Side-chain edits in a nanobody against a bacterial putative nucleotidyltransferase

The target was a putative nucleotidyltransferase from bacteria, with the sequence: MATETAIPGLSAELTSQLREELAKHPAISKAILFGSRAKGNFRPNSDIDLCLIAPELSFNEYLQVADAIDEILFPYSVDLILAHQVENPDVMEHIERVGVVVFQRLPNAG

The starting nanobody, numbered sequentially along its chain, was: QVQLVESGGGLVQPGGSLRLSCAASGITFNFESMGWYRQAPGKQRELVARSNRDGRLAYADSVKGRFTISRDNDKSTVYLQMNSLKPEDTAVYYCNIKQSINELFEEEESWGQGTQVTVSS

Here is the predicted structure of the unmutated complex.
């Protein structure tokens, strides 16, 4: 059983619903919270910034995931990026430095 | 500094329509998240509709199918078309813009002064 960090400013229930949605998509191996919520300096309506580790996720499935997450987390704004598509190394350095794993697929998640 | 000016509010009968406009100025324009909130007396301000910079739209359940948000990036203007208005839609409507201020996903938020919408017989 994996222990994952709750997203600051979200209820445990909403965090769990987000994880359940991510779990439906086998191509997603990990989701990492970054930005102000990961640093702890967020405002109530700050974006929820998520980086997905999902190199084989199709564009169509990415759109489905983004739409589903928007529905789950409304009225929060979600910025959903794919790690393998990040061009700016400063963004990846930020994620590595302050990122918090909020979903991770395990081989024996039973 | 960003300044937001809402217009288009007014008094309308139930079932009527209004179109709100929000003109932004003082922006060094990049694509931003733009939206409409509303606040009725004695209630908390709530999101009505949002247009994300990637084109995704979000609506409160109470307005889906009746309200449509749109934007004109060339004019830095966001619109809210409100159809089939109900007394429950009575509120001050506020325009909101969130913009990234650097590549580390820091953001700045700006609000308009509000425009009154009253739906009454």
């Amino acid at each position: 059983m994996a222990t994952e960090t709750a997203i600051p400013g979200l209820s445990a229930e909403l965090t769990s619903q987000l994880r359940e949605e991510l779990a439906k998509h086998p191509a997603i191996s990990k989701a990492i919270l970054f930005g102000s919520r990961a640093k702890g300096n967020f405002r109530p309506n700050s974006d929820i910034d998520l980086c997905l580790i999902a190199p084989e996720l199709s564009f169509n499935e990415y759109l489905q995931v983004a739409d589903a997450i928007d529905e789950i987390l409304f009225p929060y704004s979600v910025d959903l990026i794919l790690a393998h598509q990040v061009e700016n190394p400063d963004v990846m350095e930020h994620i590595e430095r302050v990122g918090v794993v909020v979903f991770q697929r395990l081989p024996n998640a039973g | 500094q960003v300044q937001l000016v809402e217009s288009g509010g007014g008094l309308v009968q139930p079932g009527g329509s209004l179109r709100l406009s929000c003109a932004a100025s003082g922006i060094t324009f990049n694509f931003e998240s733009m939206g409409w909130y509303r606040q009725a007396p004695g209630k908390q301000r709530e999101l009505v509709a949002r247009s994300n910079r990637d084109g995704r739209l979000a609506y409160a359940d109470s307005v889906k199918g009746r309200f449509t948000i749109s934007r004109d990036n060339d004019k830095s203007t966001v619109y809210l078309q409100m159809n089939s208005l109900k007394p429950e839609d009575t509120a001050v409507y506020y325009c909101n813009i969130k913009q990234s201020i650097n590549e580390l996903f820091e953001e700045e938020e700006s609000w308009g002064q509000g425009t009154q919408v009253t739906v009454s017989s």

All structures and outcomes were computed rather than measured, the effect of each edit being inferred from a predicted complex.

The first design examined Ser100Lys, and predicted binding was enhanced by it. Ser100, in the binder's CDR3, had made no stable contact, whereas the lysine formed salt bridges with target Asp47 and Asp49. A long, positively charged side chain probably suited these neighbouring carboxylates, which serine could not neutralise. Binder Glu107 also gained a hydrogen bond to target Ser46, although it came near the like charge of Asp49. This design became the current lead.

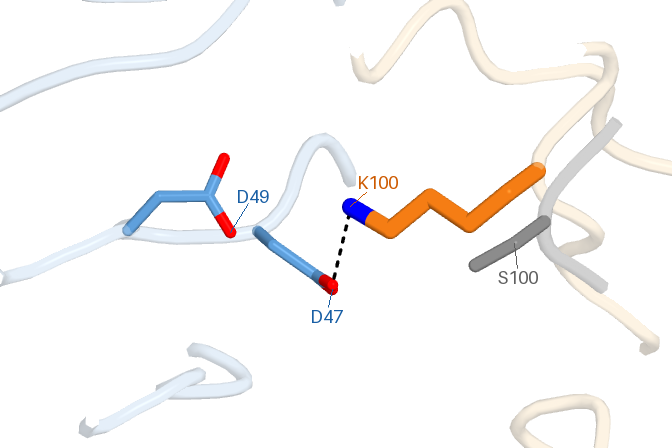
Ser100Lys beside target Asp47 and Asp49, with the old side chain gray, the new one orange and target residues blue. In every panel, a dashed line is a polar contact in that particular model; the text goes by what most predictions agree on, which may be fewer bonds.

With Arg50Gln + Glu103Gln + Phe105Leu + Glu108Gly swapped in, the nanobody ended up a weaker predicted binder than the current lead. In CDR2, Arg50 had hydrogen-bonded to the backbone of target Pro75 and Tyr76. In CDR3, Glu103 had bonded to target Asn88, Phe105 had rested against Phe34, Val91 and His94, and Glu108 had grazed Arg43. The edited binder could not be placed reliably, and no single edit could be blamed.

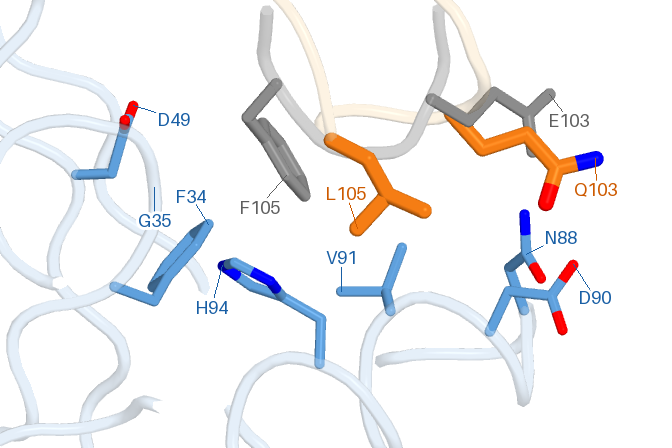
Phe105Leu and Glu103Gln, with target Phe34, Asn88, Val91 and His94.

For Ser33Gly + Asn52Trp + Tyr59Ile + Glu109Asp, predicted binding worsened greatly, and no dependable binding arrangement emerged. The first three positions, in CDR1 and CDR2, had only brushed the target, while Glu109 in CDR3 had hydrogen-bonded to target Asn45. The shorter aspartate may have fallen short of that partner, or the bulky tryptophan may have crowded the surface near target Asp70 and Ser77.

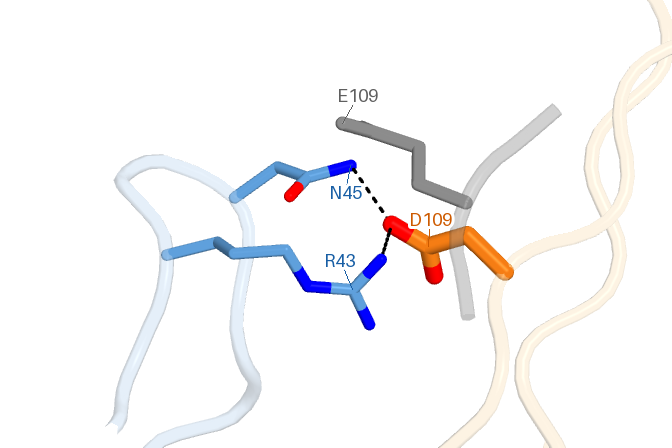
Glu109Asp, with target Arg43 and Asn45.

Glu103Pro was evaluated next, and the resulting nanobody was predicted to bind about as tightly as the current lead. The glutamate's hydrogen bond to target Asn88 gave way to a glancing contact between proline and target Asp90, and binder Arg56 lost its bond to the backbone of target Val78. Neither bond seemed essential, and the lead was kept.

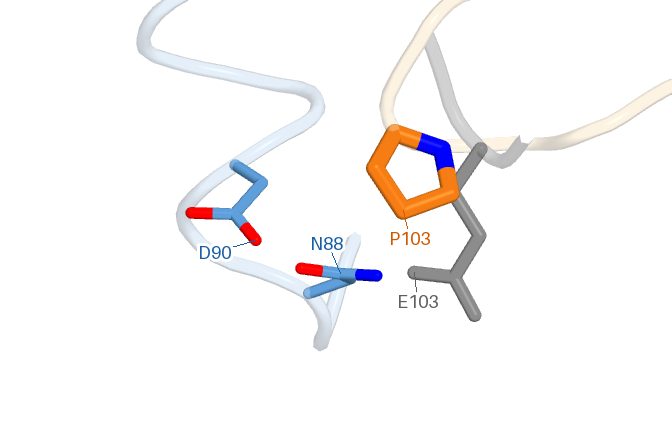
Glu103Pro, with target Asn88 and Asp90.

Lys98Tyr + Lys100Arg + Glu103Asp + Phe105Tyr amounted to a probable large impairment, leaving the binder's position unresolved. Among these CDR3 residues, Lys98 had paired with target Asp47 and bonded to the backbone of Asn45, while Lys100 had bridged Asp47 and Asp49. Tyrosine removed a positive charge from this acidic site, a plausible cause, although the accompanying edits also altered side chains that had been in contact.

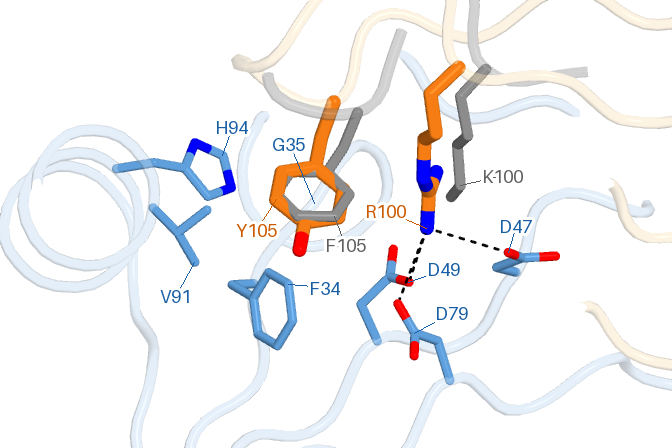
Phe105Tyr and Lys100Arg, with target Phe34, Asp47, Asp49, Val91 and His94.

In the model, Arg50Tyr appeared to leave the nanobody worse at binding. The tyrosine lay against target Phe74 and Ser77 but lost the arginine's hydrogen bonds to the backbone of Pro75 and Tyr76. Binder Glu107 and Glu109 also shed contacts. Aromatic packing apparently did not make up for a flexible donor able to reach exposed backbone carbonyls.

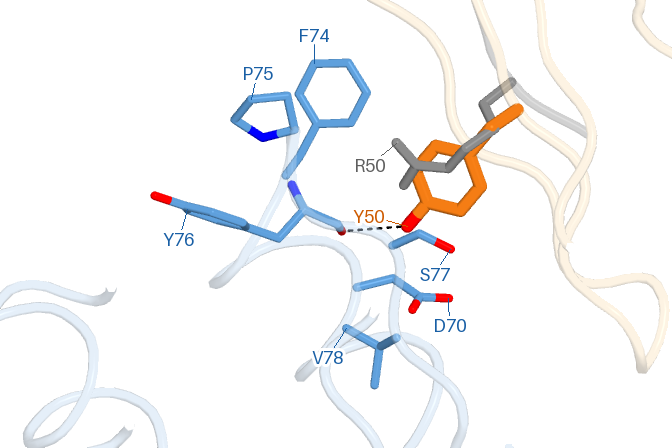
Arg50Tyr, with target Phe74, Pro75, Tyr76 and Ser77.

The next design examined Phe29Ile + Phe31Tyr + Leu104Tyr + Phe105Gly, which enhanced predicted binding. Neither CDR1 position made steady contact before or after. In CDR3, Tyr104 covered target Val91 as well as the His94 that leucine had reached, while Gly105 gave up the phenylalanine's packing and only skimmed target Phe34, Gly35 and Asp49. Binder Arg50, Arg53 and Arg56 gained salt bridges to target Asp70, Asp47 and Asp67, respectively, as some backbone hydrogen bonds disappeared. Moving the aromatic ring along the loop may have let the binder settle differently, though no edit was isolated. All four entered the current lead.

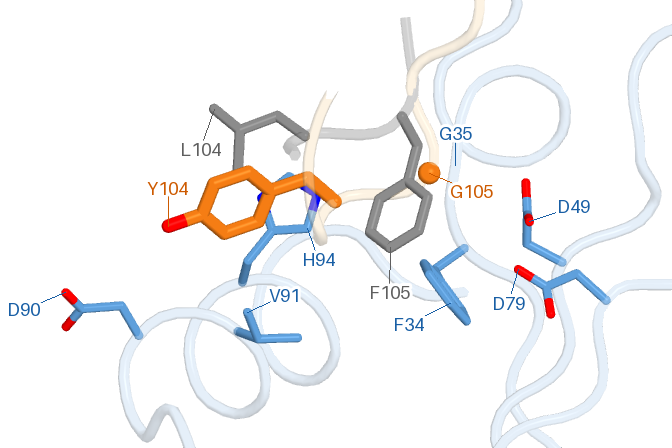
Phe105Gly and Leu104Tyr, with target Phe34, Gly35, Asp49, Val91 and His94.

Swapping in Arg50Leu + Arg53Lys + Tyr104Glu + Gly105Asp gave a much weaker predicted binder, with no trustworthy placement. Leucine could not reproduce the salt bridge from Arg50 to target Asp70, although Lys53 kept the charge that had paired with target Asp47. Replacing the ring on target Val91 and His94 with an acid, and adding another near target Asp49, may have combined lost packing with repulsion.

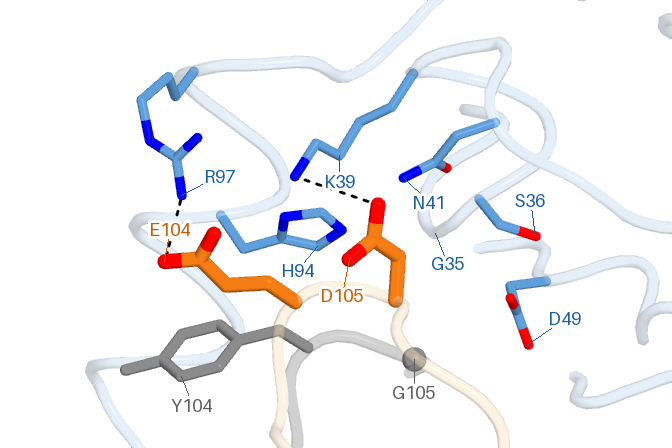
Tyr104Glu and Gly105Asp, with target Gly35, Lys39, Asp49 and His94.

With Asn52Lys + Ala58Val + Glu106Asp, predicted binding improved. In CDR2, Asn52 had hardly reached the target, but lysine formed a salt bridge with target Asp70 and a hydrogen bond to the backbone of Val78. Val58 kept the alanine's contact with target Phe74 and added Asp70, while Asp106 in CDR3 preserved a salt bridge to target Lys39. Binder Arg50 lost its main contacts, so Lys52 seemed to take over at Asp70. Credit could not be divided among the edits, and all three were carried into the current lead.

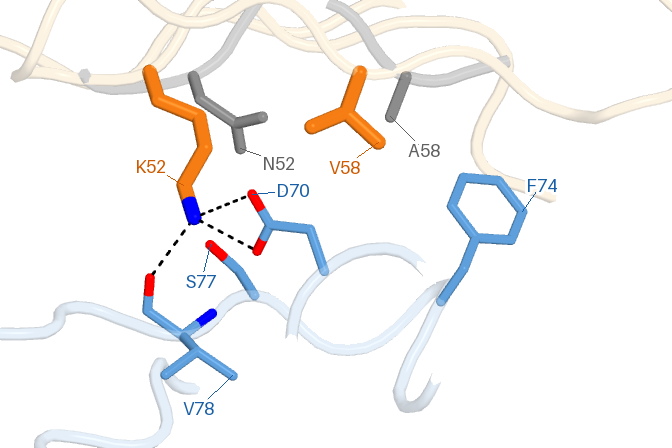
Asn52Lys and Ala58Val, with target Asp70, Phe74, Ser77 and Val78.

When Tyr59Phe was evaluated, the nanobody was predicted to be about as tight a binder as the current lead. Either ring at this CDR2 position made only marginal contact with target Phe74, suggesting that the hydroxyl contributed little. Tyrosine was retained.

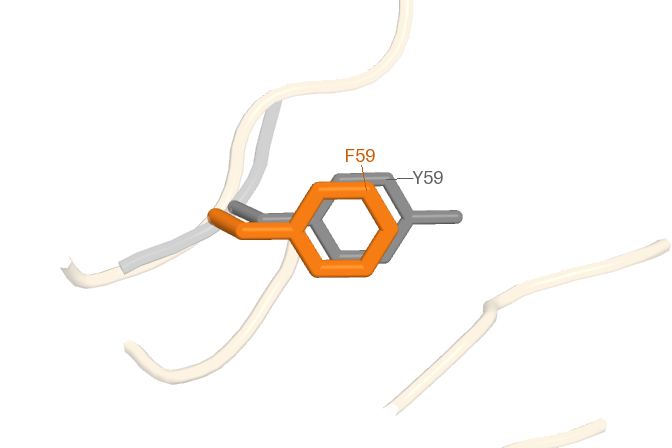
Tyr59Phe, with no target residue close enough to be drawn.

Arg50Lys + Tyr104Phe + Asp106Leu + Glu109Ile was a probable severe impairment, and the model found no convincing complex. The first two edits were conservative, and Arg50 was by then peripheral. The others put hydrophobic side chains where Asp106 had paired with target Lys39 and Glu109 with target Arg43 and Asn45. Losing both acids opposite basic residues was a likely, though unisolated, explanation.

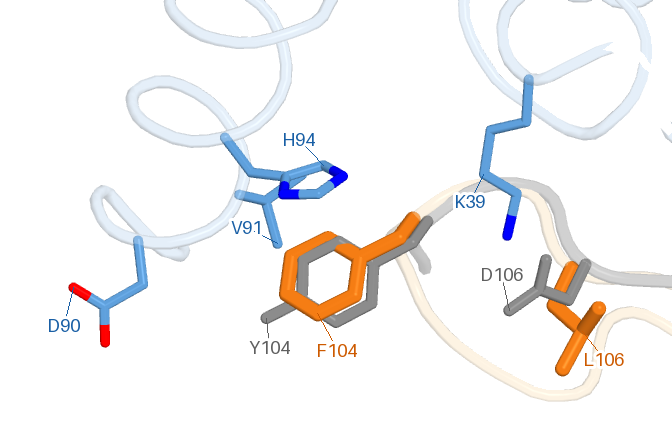
Tyr104Phe and Asp106Leu, with target Lys39, Val91 and His94.

In the model, Lys100Asn + Tyr104Thr + Gly105Tyr + Glu107Asn appeared to make the nanobody far worse at binding, and its placement became uncertain. In the current lead, Lys100 bridged target Asp47, Asp49 and Asp79, which a short, neutral asparagine could not be expected to do. The edits also removed the ring lying on target Val91 and His94, added bulk near Phe34, and altered the binder's Glu107, which had bonded to target Ser46 and the Asp47 backbone. Any of these could have contributed.

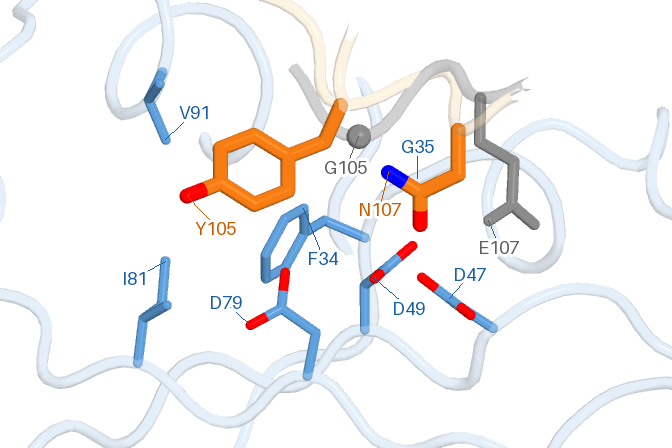
Glu107Asn and Gly105Tyr, with target Phe34, Gly35, Asp47 and Asp49.

Tyr104Pro was then examined, and predicted binding was diminished by it. Proline still touched target Val91 and His94, and added contact with Asp90 and a backbone hydrogen bond to His94. Binder Glu103 exchanged target Asn88 and Val91 for salt bridges with Lys39 and Arg97, and binder Lys100 no longer lay against target Asp79. The contacts alone did not explain the decline; proline may have constrained CDR3 unfavourably or offered less surface than tyrosine.

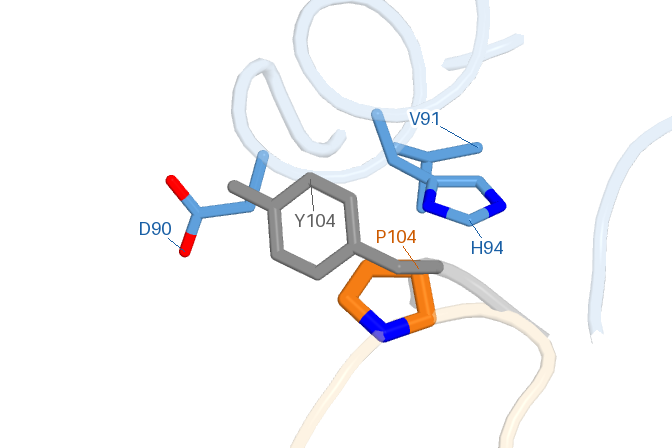
Tyr104Pro, with target Asp90, Val91 and His94.

With Gly105Ala swapped in, the nanobody was expected to bind much like the current lead. The methyl group settled against target Phe34 and Asp49, which glycine had only skimmed, but binder Lys100 lost its packing against target Asp79 and binder Glu109 its salt bridge to target Arg43. Gains and losses may have cancelled, and glycine stayed.

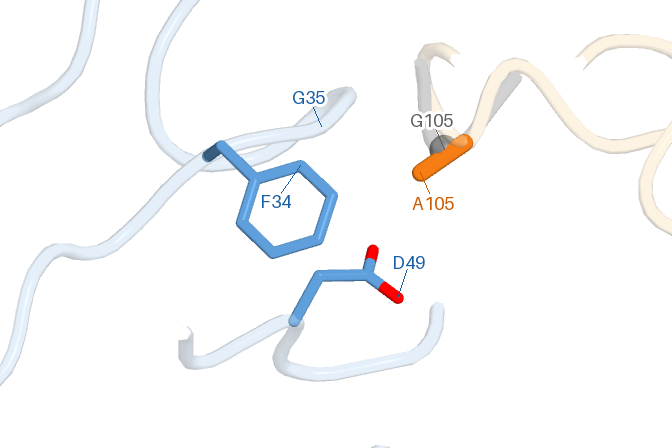
Gly105Ala, with target Phe34, Gly35 and Asp49.

Under Asn96Leu + Tyr104Asn + Asp106Gln, all in CDR3, predicted binding worsened. Leu96 lost a faint contact with target Asn45, Asn104 reached target His94 but not Val91, and neutral Gln106 gave up the salt bridge to target Lys39. Binder Arg50 regained contacts with target Pro75 and Ser77, but these apparently did not offset the smaller packing surface and missing charge pair.

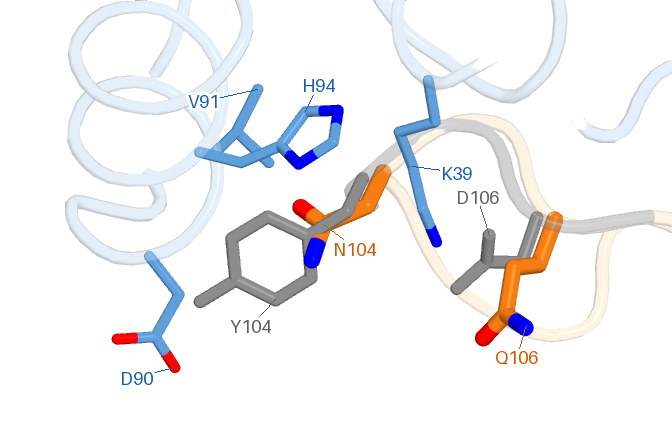
Tyr104Asn and Asp106Gln, with target Lys39, Val91 and His94.

On evaluation, Arg56Glu + Tyr59His + Glu109Met gave a far looser predicted binder than the current lead, without a reliable docked structure. Arg56, in CDR2, had rested on target Ala66 and paired with Asp67 and Asp70, so reversing its charge probably introduced repulsion along that helix. Tyr59 had been marginal, but methionine also removed the acid that had engaged target Arg43 and Asn45, so the reversal could not be held solely responsible.

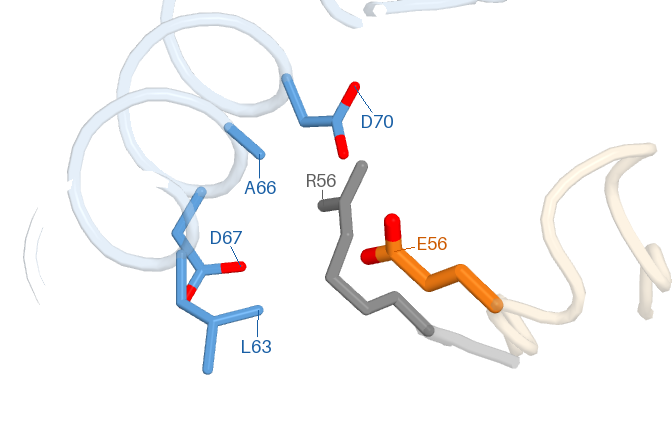
Arg56Glu, with target Ala66, Asp67 and Asp70.

Lys52Leu was a probable impairment. Leucine merely grazed target Asp70, losing both the salt bridge and the hydrogen bond to the Val78 backbone. Binder Arg56 also lost its pairing with target Asp67, although binder Lys98 gained a bond to target Ser77. This single edit suggested that the site needed the lysine's reach and charged amine, which a branched hydrocarbon could not supply.

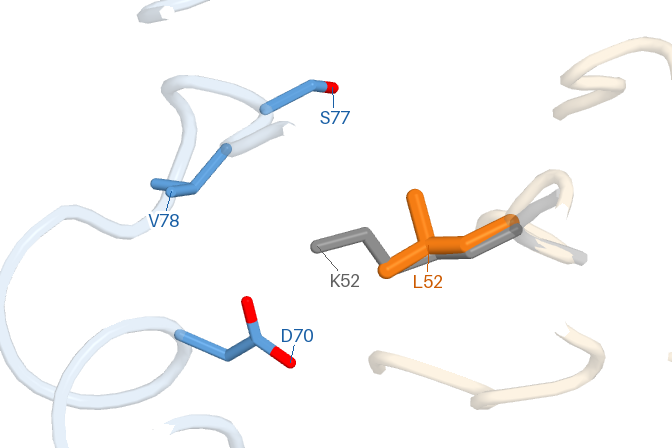
Lys52Leu, with target Asp70, Ser77 and Val78.

The best design overall therefore carried Phe29Ile + Phe31Tyr + Asn52Lys + Ala58Val + Ser100Lys + Leu104Tyr + Phe105Gly + Glu106Asp. It was predicted to bind far better than the starting nanobody, although its modelled interface was only moderately confident.

Its sequence was: QVQLVESGGGLVQPGGSLRLSCAASGITINYESMGWYRQAPGKQRELVARSKRDGRLVYADSVKGRFTISRDNDKSTVYLQMNSLKPEDTAVYYCNIKQKINEYGDEEESWGQGTQVTVSS

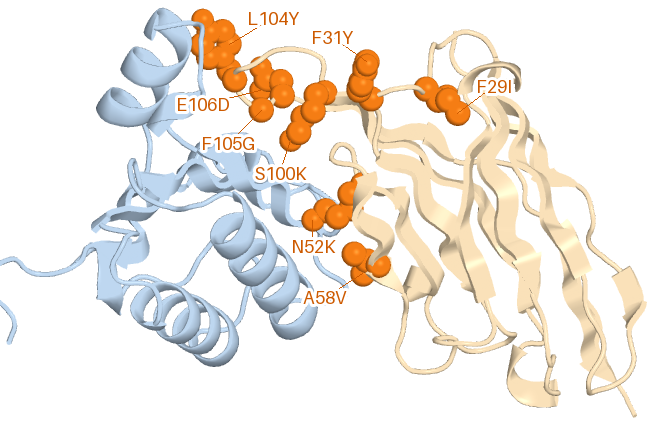
The final complex, with the target pale blue, the binder pale orange and side chains that differ from the start as orange spheres.

Taken together, the predictions favoured long, positively charged side chains against two acidic regions of the target. Binder Lys100, with Lys98 and Arg53, addressed the cluster of target Asp47, Asp49 and Asp79, while binder Lys52 and Arg56 addressed the helix bearing Asp67 and Asp70. The two lysines at 100 and 52 had the clearest support from single edits. Acidic residues at binder positions 106 and 109 complemented target Lys39 and Arg43, though that evidence came from combined edits.

Around these charges, the predictions favoured tyrosine at binder position 104 over target Val91 and His94, a small residue such as glycine or alanine beside it at 105, and nonpolar contact with target Phe74 from binder Leu47, Val58 and Ala60. Positions 59 and 103 tolerated the single edits tried. The changes to avoid were leucine at 52, proline at 104 and tyrosine at 50 while its arginine bonded to the target backbone, and, less certainly, any that removed or reversed a charge paired with the target.